Interviewer: What is the target?

Designer: A ferredoxin family protein from Acidithiobacillus. The site combines a hydrophobic patch, exposed backbone and acidic side chains.

Interviewer: Here are the sequences, numbered sequentially rather than by an antibody scheme.

Target: MPHVITENCIMCRYGSCVDVCPVVCFHEGPNFMTIDPAECVDCGICVNACEANAIFPAAQLPPSLAHYQRLNEALSAVWPLVIEASGPLTDADAWNGAIGKLQHLVGRMNHSGG

Starting nanobody: QVQLVESGGGLVQAGGSLRLSCTASGRTSGIRVTAWFRQAPGKERDRVSAINLIGGSTWYHDSVKGRFTISRDNAKNTVYLQMNSLKPEDTAVYYCAALDAEYLGRRSSYNYWGQGTQVTVSS

Here is the predicted structure of the unmutated complex.
Amino acid sequence: MPHVITENCIMCRYGSCVDVCPVVCFHEGPNFMTIDPAECVDCGICVNACEANAIFPAAQLPPSLAHYQRLNEALSAVWPLVIEASGPLTDADAWNGAIGKLQHLVGRMNHSGG
Amino acid sequence: QVQLVESGGGLVQAGGSLRLSCTASGRTSGIRVTAWFRQAPGKERDRVSAINLIGGSTWYHDSVKGRFTISRDNAKNTVYLQMNSLKPEDTAVYYCAALDAEYLGRRSSYNYWGQGTQVTVSS
């Protein structure tokens, strides 16, 4: 039922989703943004605001992106809640639409003790 | 520090209207999201409506959509909840809550709350 931010946000992190969210449910990492599924009210306003077209309703999440649902939940537990987005990354437009971006995700917990 | 004060509650017959006000005072420049919650006897507190004070986006719980309208007057540091077509099930204490830019937690947990105002809808 919540919305999920998926791969194309990685390296882009435009952040327009934060400005249109009527509640506070976005968490910001170094090069990615996540939605806390416990806080999302499933209104969908953020879908058309995202320049990377990276946001899907969980019910409409393509199978190739299904792992982002748990990734959003896990990273929202450790990344700070964002009220004002930091703005697009320097090379966001160049990375918009690139494939295979999961390998570029920064700030992911790389230790199994997390 | 921010103080939130609700007003406008009362007793109204079903089908009637009330307008709630939530006025913020103190260091209000950081407030980004304001929401209305309600708590009926024996029930958990539920978010009814919310507004992003920067972009103006609004949200309504399905139980009130089409009947309630949240709005703002940023010059007066006030958020309103216009409640139309009231039903007995809308009876609750209504709370105003706000989240400001200095919140550093990992989950949404509104850091300012009003005292609440009683709304009673008689059949």

How do they meet?

Designer: Every structure and binding verdict here is computed from a modelled interface, not measured. The binder's CDR1 reaches target Val24, Ile83 and Glu84. CDR2 hydrogen-bonds to the target backbone at Asp19 to Cys21, while CDR3 stretches from target Glu39 to Leu81.

Interviewer: Is this binder improved by G55A/G105I/R107I?

Designer: It appears not; predicted binding worsens. Binder Arg107 had a salt bridge with target Glu39, which isoleucine cannot make. Neither new isoleucine finds a steady contact, and Ala55 only grazes the target. The lost charge pair may contribute.

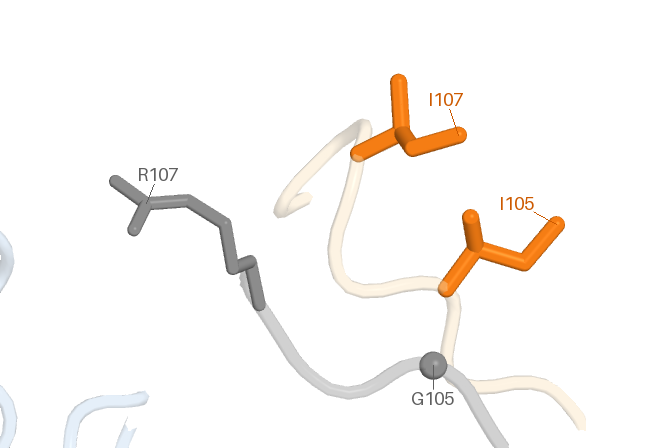
R107I and G105I, with the old binder laid onto the new pose and no target residue near enough to draw; close-ups show old side chains gray, new ones orange and target residues blue. Dashes in these pictures mark polar contacts in a single prediction; the text follows the consensus of the predictions, so the two can differ.

Interviewer: Where does S108A stand relative to the incumbent, our best design so far?

Designer: Level, by prediction. Alanine rests against target Glu39 as serine did, so the hydroxyl seems dispensable in this design.

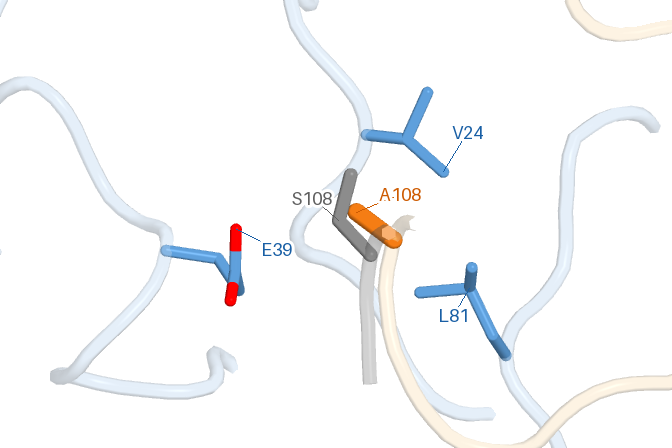
S108A with target Val24, Glu39 and Leu81.

Interviewer: Does L99S/L104G do anything to binding?

Designer: Not really, it is predicted to be neutral. Binder position 99 keeps target Ile83 but loses Val24, and Leu104 had no steady contact to lose. New hydrogen bonds from binder Arg47 and Ser109 to target Glu39 may compensate.

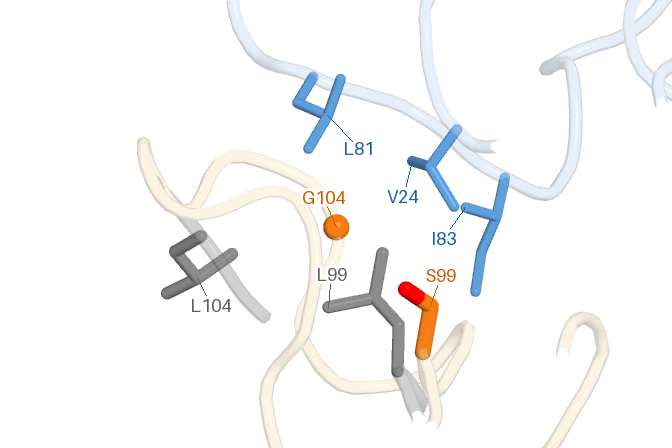
L99S and L104G with target Val24, Leu81 and Ile83.

Interviewer: Is it true that S57A/G105N would leave binding unaffected?

Designer: No, predicted binding drops. Binder Ser57 hydrogen-bonded to the backbone of target Val20. Alanine still touches Val20 but has no hydroxyl, a plausible cost, though Asn105, which merely brushes target Leu81, could share the blame.

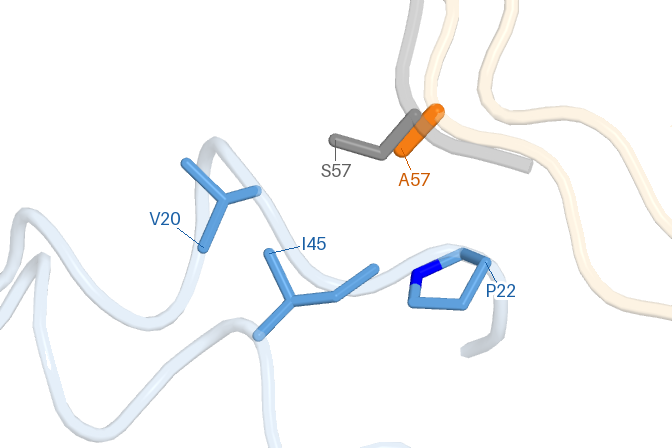
S57A with target Val20, Pro22 and Ile45.

Interviewer: Does I54K/L99Y improve the binder?

Designer: It appears not; the prediction hardly moves. Binder Lys54 gains a salt bridge with target Asp19, and Tyr99 adds target Leu81 to its contacts. But binder Tyr103 leaves Leu81, so this may be an exchange. The starting design remains the incumbent.

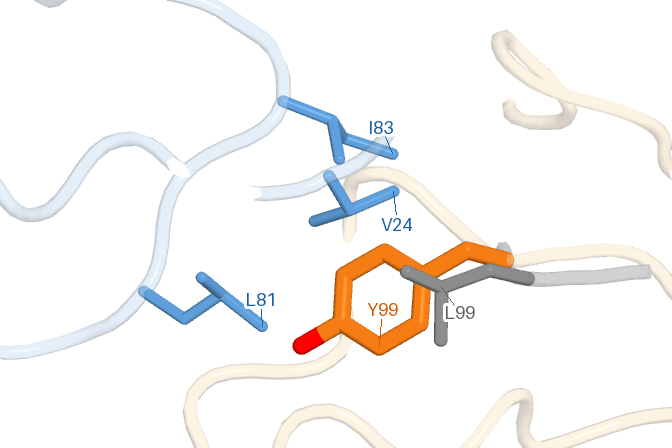
L99Y with target Val24, Leu81 and Ile83.

Interviewer: Where does R32I/W59E/A101Y stand?

Designer: Far behind in the prediction, with no reliable binding mode to inspect. Binder Arg32 had paired with target Glu84, and Trp59 covered target Pro22 and Val41. Removing that pairing, charging a hydrophobic contact or enlarging Ala101 beside target Ile83 could each hurt.

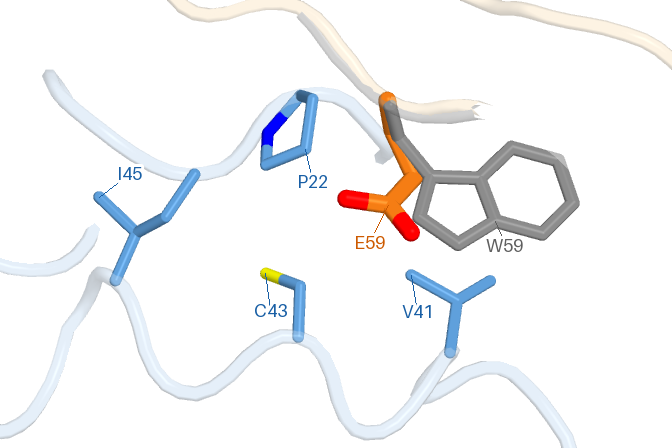
W59E, laid onto the earlier design's pose, with target Pro22, Val41, Cys43 and Ile45.

Interviewer: Does L99I/S109E do anything?

Designer: Yes, it strengthens predicted binding and becomes the incumbent. Binder Ile99 keeps target Val24 but releases Ile83, and binder Ser108 now also meets Val24. Glu109 has no steady partner, and several contacts disappear elsewhere, so the contacts do not readily explain the gain.

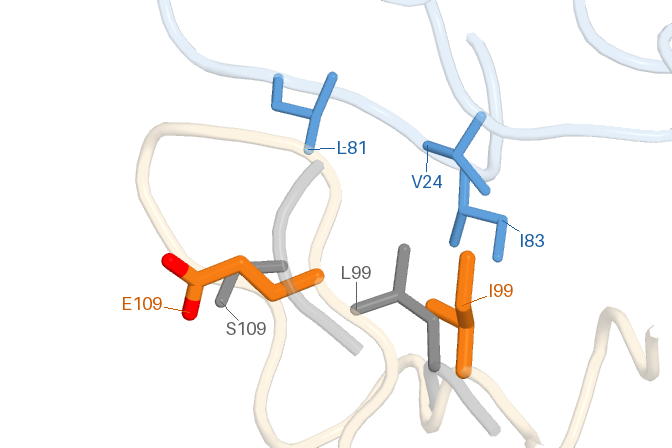
L99I and S109E with target Val24, Leu81 and Ile83.

Interviewer: Would V33T/A50L leave binding unaffected?

Designer: No, predicted binding falls sharply. Binder position 33 trades packing on target Val23 for a hydrogen bond to the backbone of target Pro22. Leu50 presses on both, where alanine only grazed them, and binder Arg32 gains backbone hydrogen bonds. Despite these additions, the patch may dislike polarity at 33 or crowding at 50.

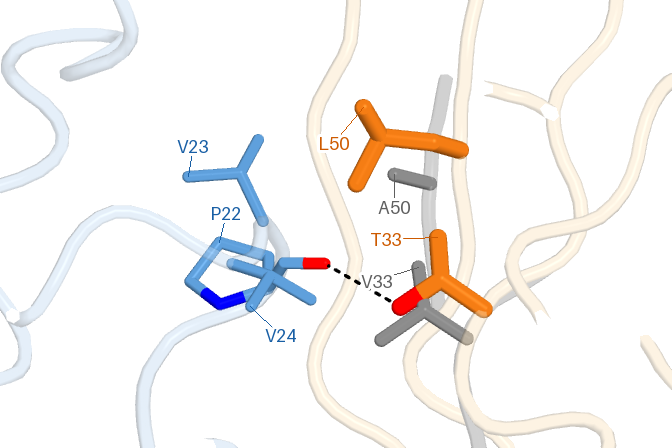
V33T and A50L with target Pro22, Val23 and Val24.

Interviewer: Is the incumbent improved by I99V/S108Y/Y110F?

Designer: It appears not; predicted binding is far worse, and the model finds no convincing placement. Binder Ser108 had nestled against target Val24 and Glu39, hydrogen-bonding to Val24's backbone. Tyrosine may not fit there, though trimming Ile99 and Tyr110 could also matter.

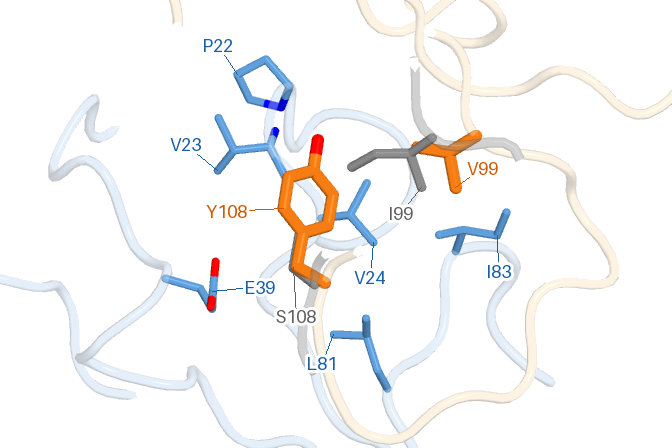
S108Y and I99V with target Pro22, Val23, Val24, Glu39, Leu81 and Ile83.

Interviewer: How does L104W/R107Y compare with the incumbent?

Designer: It is predicted to be far behind, without a trustworthy pose. In the incumbent, binder Leu104 lies along target Leu81, Val82 and Ile83, where tryptophan may be too bulky. Tyr107 also removes a positive charge near target Asp36.

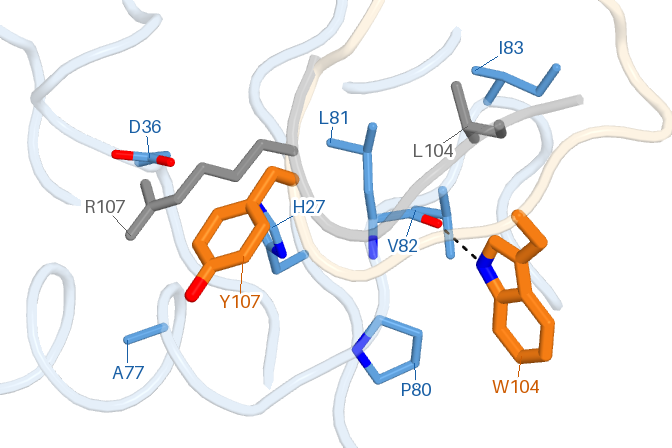
L104W and R107Y with target residues including Asp36, Leu81, Val82 and Ile83.

Interviewer: Does I51R/R107T affect binding?

Designer: Yes, the model weakens it greatly. Binder Thr107 loses arginine's light touch on target Asp36, while position 51 still only skims target Pro22. These small changes explain little. Position 51 usually faces a nanobody's core, so arginine might disturb the fold.

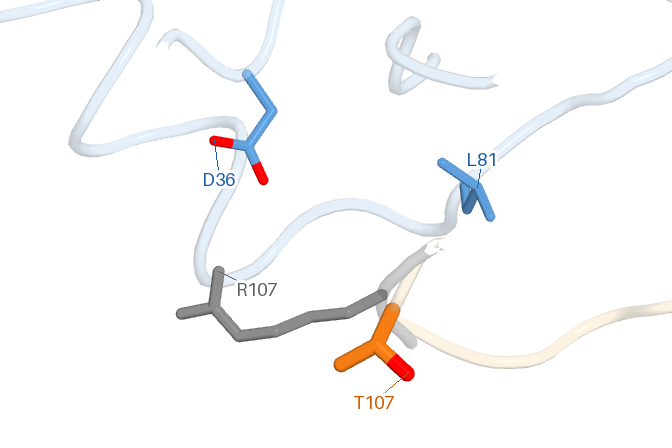
R107T with target Asp36 and Leu81.

Interviewer: Is it true that I99L/G105I/R106D makes no difference?

Designer: No, predicted binding drops steeply, and the pose becomes uncertain. Binder Arg106 donated a hydrogen bond to the backbone of target Val78. Aspartate cannot replace that donor and brings negative charge toward an acidic target. Restoring Leu99 or losing the flexible Gly105 may also contribute.

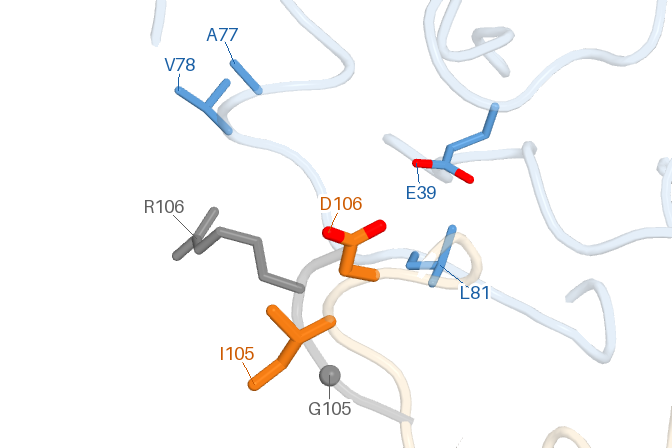
R106D and G105I, laid onto the earlier design's pose, with target Glu39, Ala77, Val78 and Leu81.

Interviewer: Does V33I improve the binder?

Designer: It appears so; predicted binding rises, and it becomes the incumbent. Binder Val33 packed against target Val23, and isoleucine reaches target Pro22 too. This lone substitution earns the credit, probably because its extra carbon fills space against a hydrophobic surface.

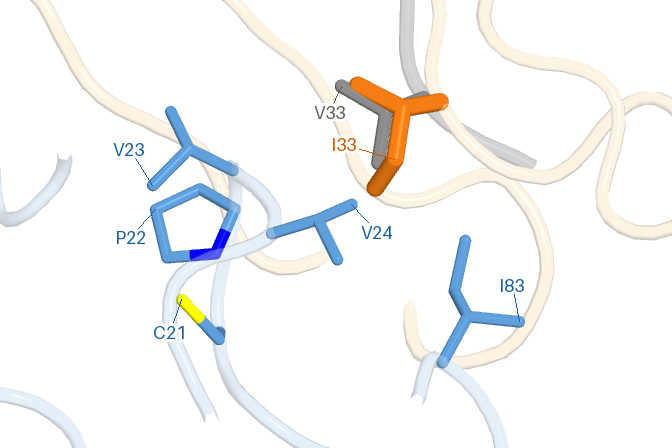
V33I with target Cys21, Pro22, Val23, Val24 and Ile83.

Interviewer: Where does S57T/T58A/S108P stand?

Designer: Level with the incumbent, as modelled, so it is not kept. Binder Thr57 packs against target Val20 and Ile45 but lacks serine's hydrogen bond here. Pro108 retains target Val24 and Glu39 and adds Leu81, while position 58 stays peripheral. Gains and losses may cancel.

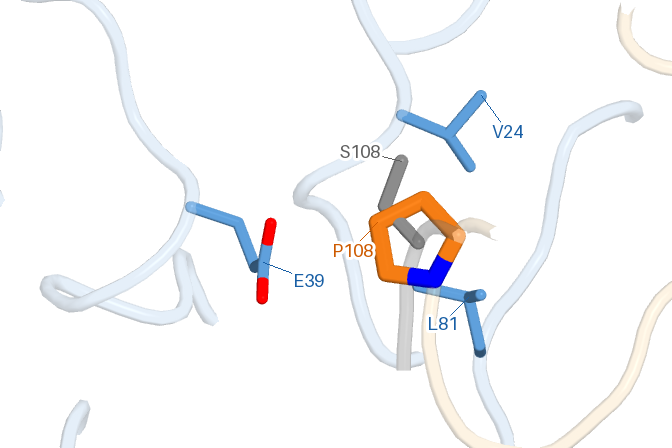
S108P with target Val24, Glu39 and Leu81.

Interviewer: Does W59Y/L104M/S108G do anything?

Designer: Yes, it weakens predicted binding. Binder Tyr59 and Met104 keep their predecessors' partners, but Gly108 scarcely reaches target Val24 and Glu39. Since variants with alanine or proline there held level, 108 may need a compact side chain, although the other substitutions are not cleared.

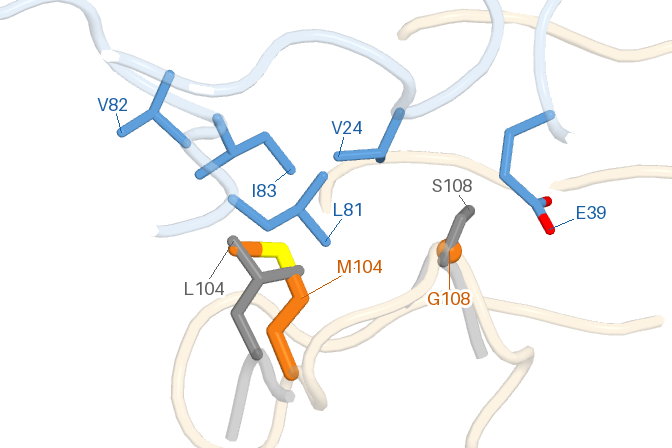
L104M and S108G with target Val24, Glu39, Leu81, Val82 and Ile83.

Interviewer: Would G55A/S57T/E102R leave binding unaffected?

Designer: No, predicted binding rises greatly, making this the incumbent. Binder Thr57 now both hydrogen-bonds to the backbone of target Val20 and packs against Val20 and Ile45. Ala55 brushes target Asp19 and Val20. Arg102 has no steady contact, though its charge may suit the acidic target. G55A and S57T each appeared earlier in unsuccessful combinations, so no single substitution can claim the gain.

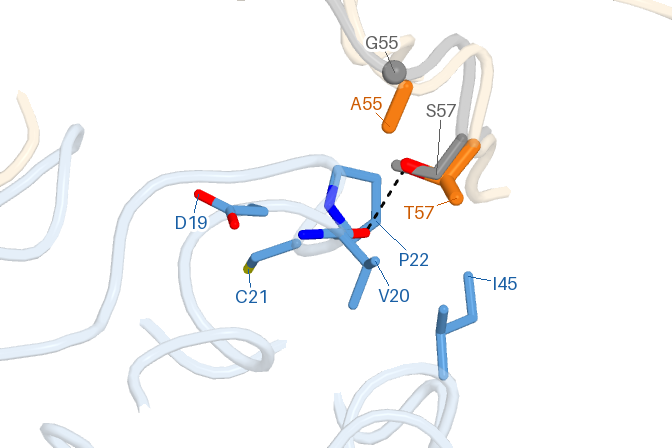
S57T and G55A with target Asp19, Val20, Cys21, Pro22 and Ile45.

Interviewer: Which design is best overall?

Designer: That one, carrying V33I/G55A/S57T/L99I/E102R/S109E. Its predicted binding is far better than the start's, with a confidently modelled interface.

Final nanobody: QVQLVESGGGLVQAGGSLRLSCTASGRTSGIRITAWFRQAPGKERDRVSAINLIAGTTWYHDSVKGRFTISRDNAKNTVYLQMNSLKPEDTAVYYCAAIDARYLGRRSEYNYWGQGTQVTVSS

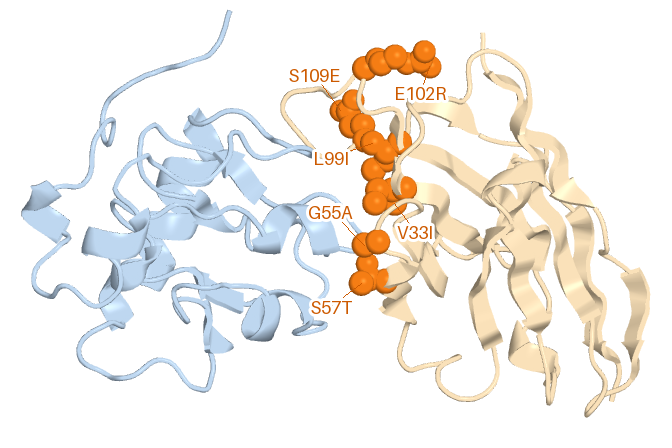
The final complex, with the target pale blue, the binder pale orange and side chains that differ from the start as orange spheres.

Interviewer: So what does this target want from a binder?

Designer: The predictions favor close hydrophobic coverage: binder Ile33 on target Pro22 and Val23, Trp59 on Pro22 and Val41, Ile99 on Val24, and Leu104 along Leu81 to Ile83. They also favor donors to the target's backbone: binder Asn52 to Asp19 and Cys21, Thr57 to Val20, and Arg106 to Ala77. Binder Arg32 and Arg107 pair with target Glu84 and Asp36, and position 108 suits a compact side chain beside target Val24 and Glu39.

They disfavor replacing those arginines, removing the hydroxyl at binder position 57, putting glycine at 108, and adding bulk at 50, 104 or 108. Those warnings come from combined substitutions, so they are less certain than the predicted benefit of Ile33.